# A helical minibinder against a bacterial winged helix-turn-helix regulator

The starting design is an 85-residue minibinder that lays its first two helices, and the loop between them, against a bacterial winged helix-turn-helix transcriptional regulator. All structures and outcomes here are computational predictions, and none has been measured experimentally.

Target sequence: MLDEQEINRLAETFKVLGDPTRIKILSALATEELCVCDLAAALELSVSAVSHQLRVLKGARLVKYRREGKNIFYSLDDEHVISLFRLALEHVRHN

Starting binder sequence: SGEFDRIADQALSIFQDYGAKLDDRKFERLQDAFDALLETIERFKDQLAAIAGSGEYESRRRAYLKILQQRLADFEAFAKDLVAQ

The predicted pose of the binder on its target:
């Protein structure tokens, strides 16, 4: 049985995932590590829109970043997030 | 809207250039300021879209642009101050 804190964290995670723009970002990051500029170009969104969404996703521990010189590269936070996305996508595609 | 996107690109360039010089703690502070600026840009763009075609559009757009140019200058000053610490 889930405790109250786990219930609340899980609910918040699904609320964050329930946004088409955030799904697009996660889909792009599921294939490769990308910076804000690359995400903005790939998704045809402004830098400010992408940056805002990345902040929300990072707060929900769905993405992480690493610093390399001037560059900040984003990726999915861990293997569990990758697996969650893949399973959800397979469910949507079934039949 | 091209002018607002240019300000966002300039903010990103400043964030990248100065952020590379900061330890992790100061980097997070710069990132918070950067995110706040970009959120303001998106909010202004949304508010302008809501009055597209009205007689107030151009005066509001110019007022917002002036505010954002000041915020960009303030952001760069903040970045410089963090590096100087």

Binder helix 2 runs along a helical face of the target, from the small side chains of S48, A49 and S51 to the basic R55. Helix 1, the loop and the start of helix 2 meet the target's wing, the strands and turn carrying Y65, R67, K70 and I72. Each mutant is compared with the parent sequence, meaning the best design up to that point.

## The binder loop and the middle of helix 2

L22Y, in the binder's loop, ranks far worse. L22 hydrogen-bonds to target R67 through its backbone, and with tyrosine there the binder cannot be placed reliably. A backbone bond needs no particular side chain, so I suspect that leucine helps shape the loop that presents it.

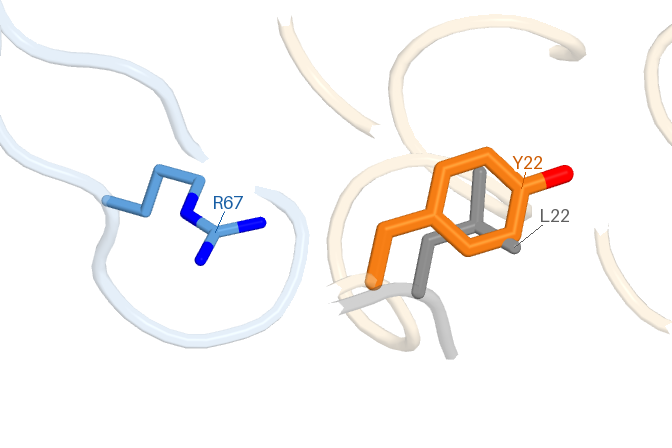
L22Y beside target R67, with the old side chain in gray, the new one in orange and target residues in blue. Here and below, any dashes link polar atoms that lie close in one sampled model; a bond that most other predictions lack is treated as absent in the text.

Together, D35P and L38M rank worse. Binder position 35 still rests on target R55, and 38 on target S48 and S51, so the contacts offer no explanation. Proline lacks the amide hydrogen a helix needs and is the likelier culprit, though the pair is not separated.

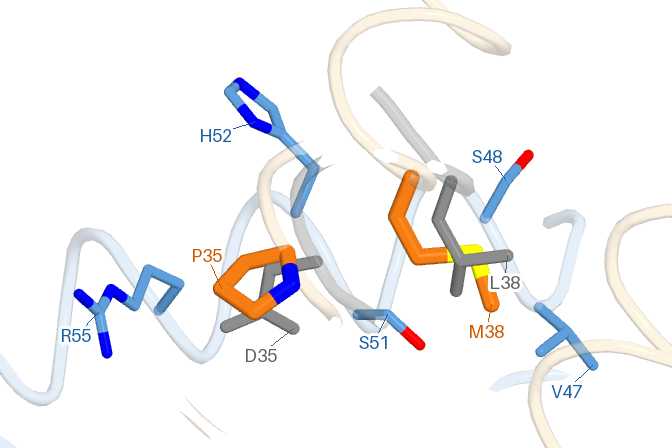
L38M and D35P opposite target S48, S51 and R55.

Exchanging two acids, D35E with E39D, gives a mutant that ranks better. Binder D35 simply lies against target R55, whereas the longer E35 adds salt bridges to R55 and K58. Binder E39 only grazes target H52, but D39 hydrogen-bonds to it and also pairs with R55. The net charge is unchanged, so the gain probably comes from where the carboxylates sit. Both substitutions enter the parent sequence.

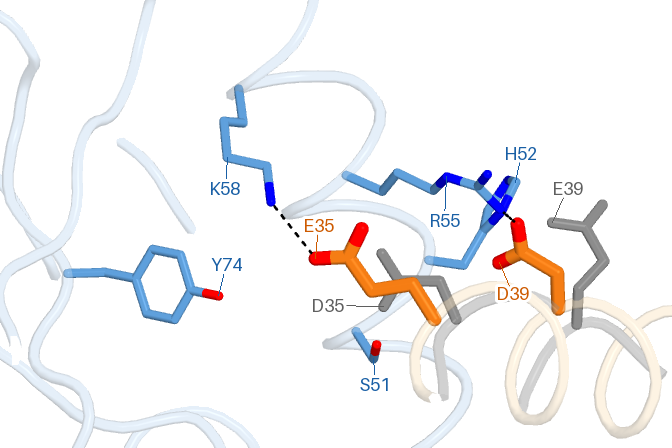
D35E and E39D with target H52, R55 and K58.

Q31M also ranks better and is kept. The binder's glutamine both touches and hydrogen-bonds to target Y65, while methionine keeps only the packing. Binder Q16 also loses its contact with target K70. A flexible nonpolar side chain seems to suit the tyrosine ring well enough to outweigh these losses.

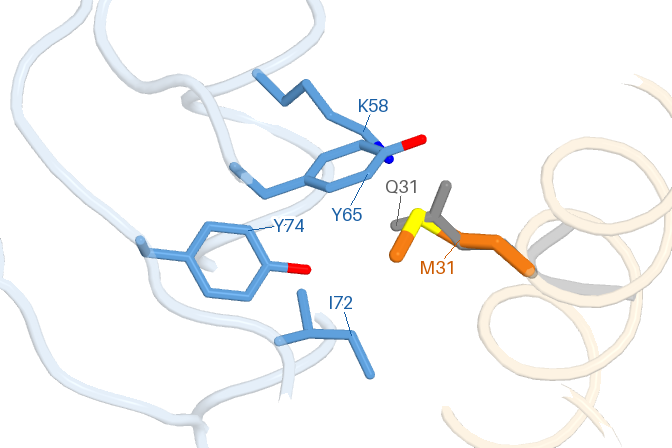
Q31M among target K58, Y65, I72 and Y74.

## Across the wing and the helical face

The mutant carrying D5S, A20Y, F27E and E35K ranks far worse, with no dependable placement on the target. In the parent sequence, D5 skims target S46, A20 lies on target K70, and F27 nestles among target Y65, R67 and I72. F27E puts a charge where that ring packs, and E35K turns a positive charge toward target R55 and K58. Either could be damaging, but the blame cannot be divided.

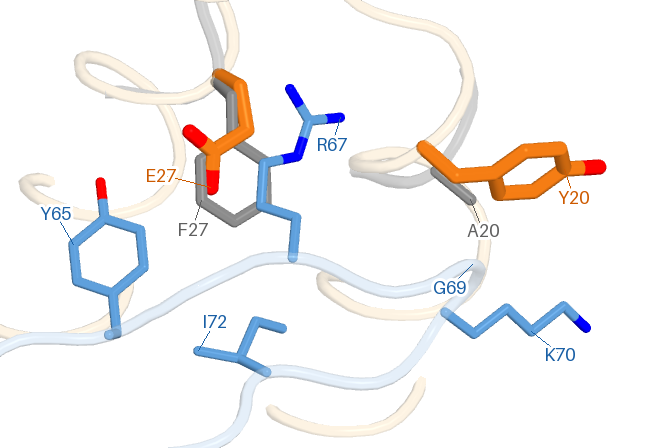
F27E and A20Y laid onto the parent's pose, near target Y65, R67, K70 and I72.

Combining L22Q, D24E, E28Y and D39Y likewise ranks far worse. Binder positions 22 and 24 keep their bonds to target R67, Y28 settles against target Y65, and binder Q16 gains contacts with target K70 and N71. Binder Y39 leans on target H52, giving up the aspartate's hydrogen bond to it and the salt bridge to R55. That loss may contribute, as may the removal of the loop leucine.

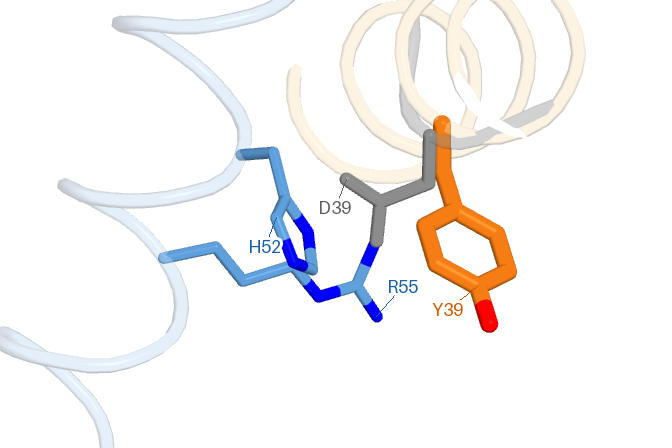
D39Y next to target H52 and R55.

With D9G, L38A, D39Y and E42M, the ranking is about the same. G9 loses a faint contact with target V47, and A38 keeps target S48 but no longer reaches V47 or S51. Y39 again trades polar bonds for packing, and M42 exchanges hydrogen bonds to target S46, S48 and A49 for packing that extends to H52. Elsewhere, binder F34 meets target S51, while binder E35 and K45 lose their bonds to target R55 and S46, respectively. New packing may offset the lost bonds, and D39Y alone now looks unlikely to explain the previous drop. The parent sequence stays.

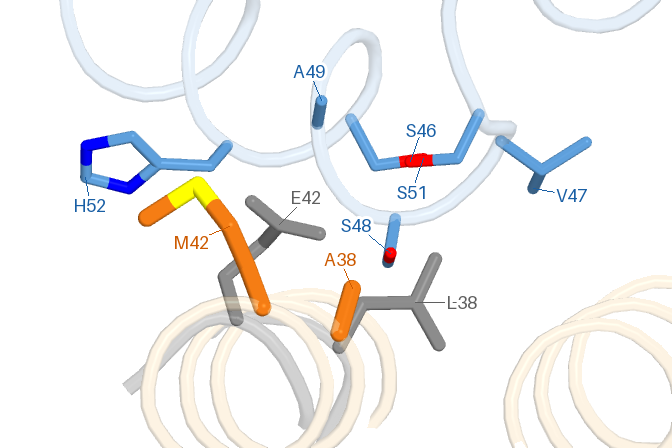
E42M and L38A along target S48, A49, S51 and H52.

A36D ranks better and is carried forward. The binder's alanine hardly reaches target R55, but aspartate forms a salt bridge with it. With binder E35 and D39 already nearby, this single substitution suggests that the arginine can use yet another acidic partner.

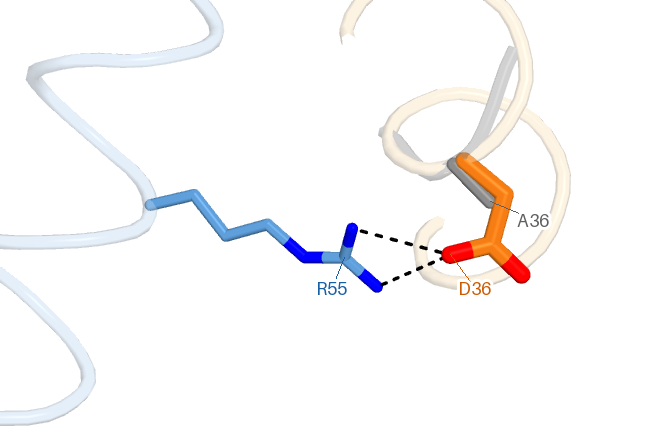
A36D beside target R55.

A8Q, F27R, E28Q and D32Y together rank far worse, and the model finds no convincing bound arrangement. In the parent sequence, A8 brushes target S48, E28 hydrogen-bonds to target Y65, and D32 pairs with target R55. The mutant removes that last acid and again replaces F27 with a charged residue, this time one that could repel target R67. Both mutants lacking F27 fare badly, which implicates the ring without isolating it.

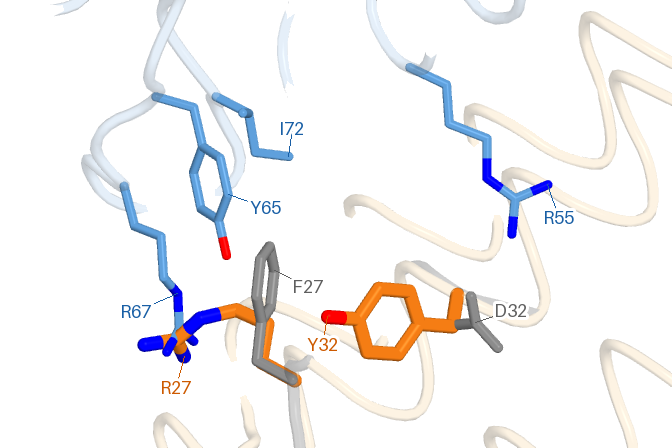
F27R and D32Y superimposed on the parent's pose, with target R55, Y65, R67 and I72.

The combination of F15L, L38A, R43Y and K45I ranks better, and all four join the parent sequence. L15 lies on target I72 as phenylalanine does. A38 retains only target S48, I45 gives up the lysine's hydrogen bond to target S46, and position 43 has no lasting contact before or after. The gains are on helix 1, where binder A8 now presses against target V47 and S48, and binder L12 reaches target V36. Smaller side chains at 15 and 38 may let that helix settle closer, though no single substitution can take the credit.

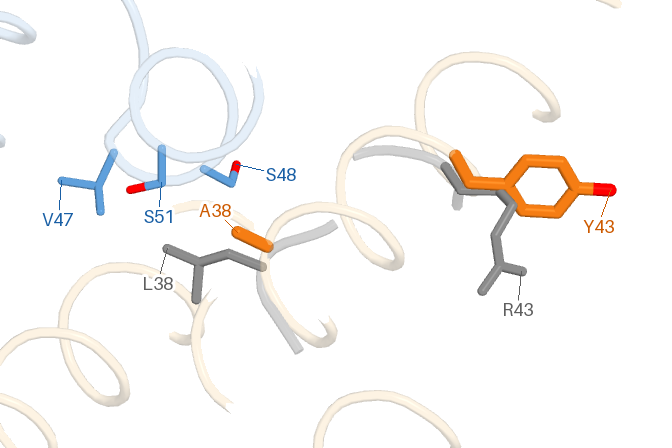
L38A and R43Y, shown with target V47, S48 and S51.

## Around target V47, S48 and S51

D9T leaves the ranking essentially unchanged and is not kept. Aspartate and threonine both just graze target V47, so this binder position appears peripheral.

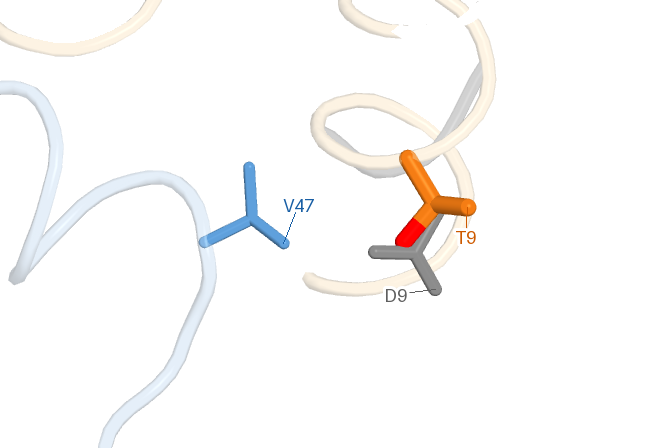
D9T near target V47.

A38Q ranks about level with the parent sequence, which keeps its alanine. Glutamine touches target S51 as well as S48, with no evident benefit. Position 38 can therefore accept a longer side chain, which cautions against crediting the earlier gain to alanine's size alone.

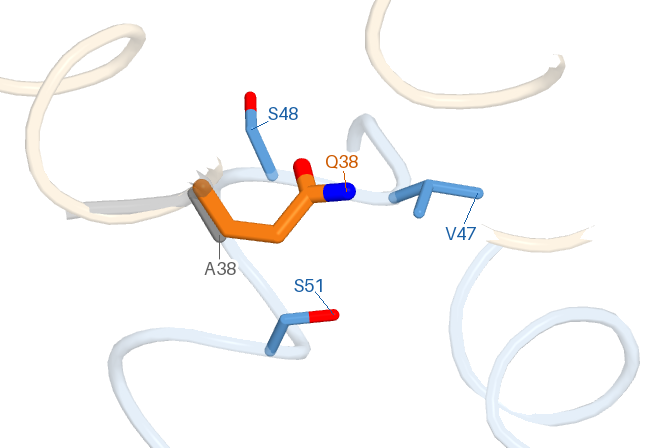
A38Q facing target V47, S48 and S51.

Q16E, D32E, F34Y and Q47E make no appreciable difference to the ranking and are set aside. Binder Y34 adds a hydrogen bond to target S51, but E32 loses the salt bridge to target R55, E16 barely reaches target K70 and I72, and binder A8 comes off target V47. Binder position 47 has no steady contact either way. The gain and the losses may cancel.

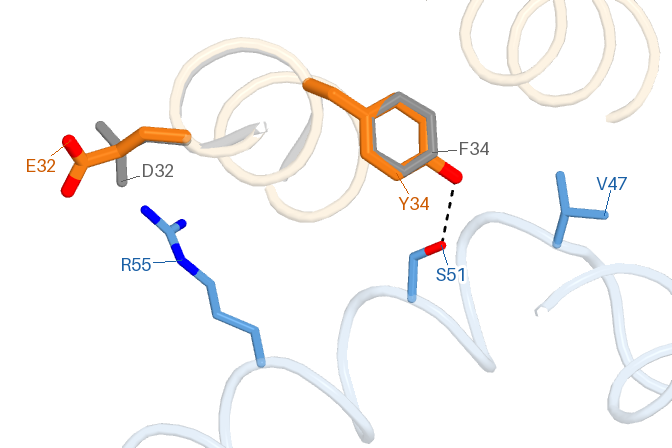
F34Y and D32E with target V47, S51 and R55.

The D9V and F75L mutant also ranks about the same, so the parent sequence stands. Valine skims target V47 much as aspartate does, and binder position 75, on helix 3, makes no persistent target contact with either side chain.

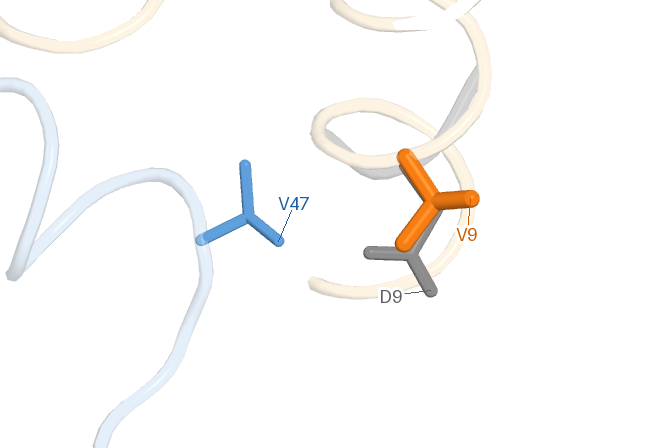
D9V alongside target V47.

## The edge of the wing and binder helix 3

For D24Y, the ranking hardly moves, and aspartate is retained. The binder's salt bridge to target R67 gives way to a glancing contact. That bridge seems dispensable, perhaps because the loop backbone and F27 of the binder also engage the arginine.

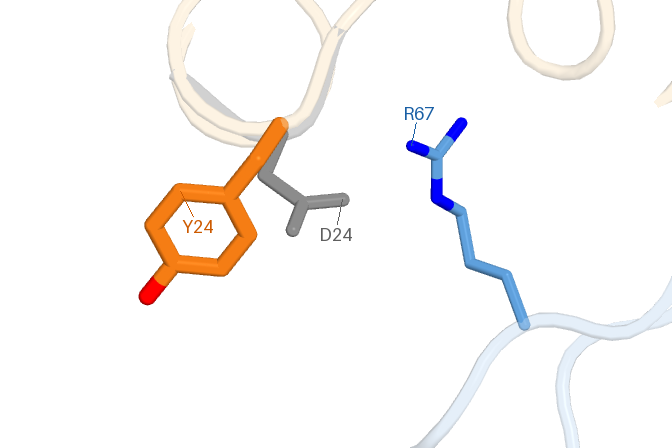
D24Y next to target R67.

Q16K with F34Y ranks on a par with the parent sequence, and neither is adopted. Binder K16 lies against target K70 as glutamine does. Y34 again hydrogen-bonds to target S51 while binder A8 again loses target V47, which suggests that the hydroxyl comes at the cost of some helix 1 packing.

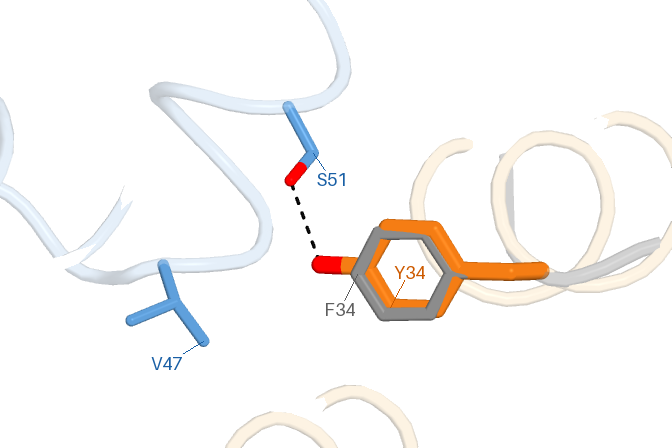
F34Y beside target V47 and S51.

R71M ranks about the same and is left out. Neither arginine nor methionine at this helix 3 position of the binder holds a steady contact with the target, consistent with the lack of effect.

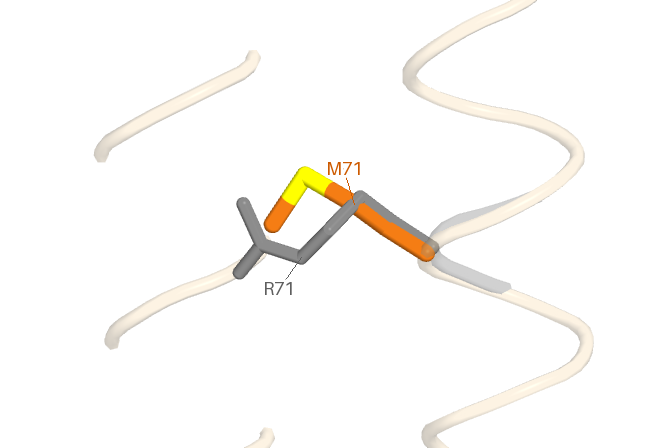
R71M on the binder, with no target residue close enough to be drawn.

## What the target wants from a binder

The best design carries F15L, Q31M, D35E, A36D, L38A, E39D, R43Y and K45I. It ranks far better than the start, and its interface is predicted with confidence.

Final binder sequence: SGEFDRIADQALSILQDYGAKLDDRKFERLMDAFEDLADTIEYFIDQLAAIAGSGEYESRRRAYLKILQQRLADFEAFAKDLVAQ

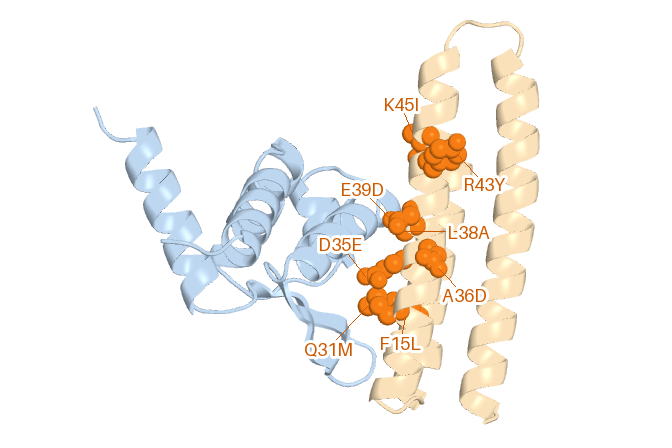
The final complex, with the target in pale blue, the binder in pale orange and side chains that differ from the start as orange spheres.

The predictions favor a cluster of binder acids around target R55: D32, E35, D36 and D39, with E35 also reaching target K58 and D39 bonding to target H52. Length appears to matter along with charge, since glutamate makes the salt bridges at 35 and aspartate does so at 32 and 39.

Against the wing they favor nonpolar side chains, with binder F27 and M31 covering target Y65 and I72, and binder L15 also on I72. The backbone of binder G19 and L22 holds target R67. Around target V36, V47 and S48, the preferred design fits closely through binder A8, L12, A38 and I41, while binder E42 hydrogen-bonds to target S48 and the backbone of A49.

The substitutions tried at binder positions 9, 16, 34, 71 and 75 bring no predicted gain, and the salt bridge from D24 appears optional. The models argue against tyrosine at binder position 22. Less directly, because the evidence comes from combined substitutions, they also disfavor glutamine there, a charge in place of F27, and proline or lysine at 35.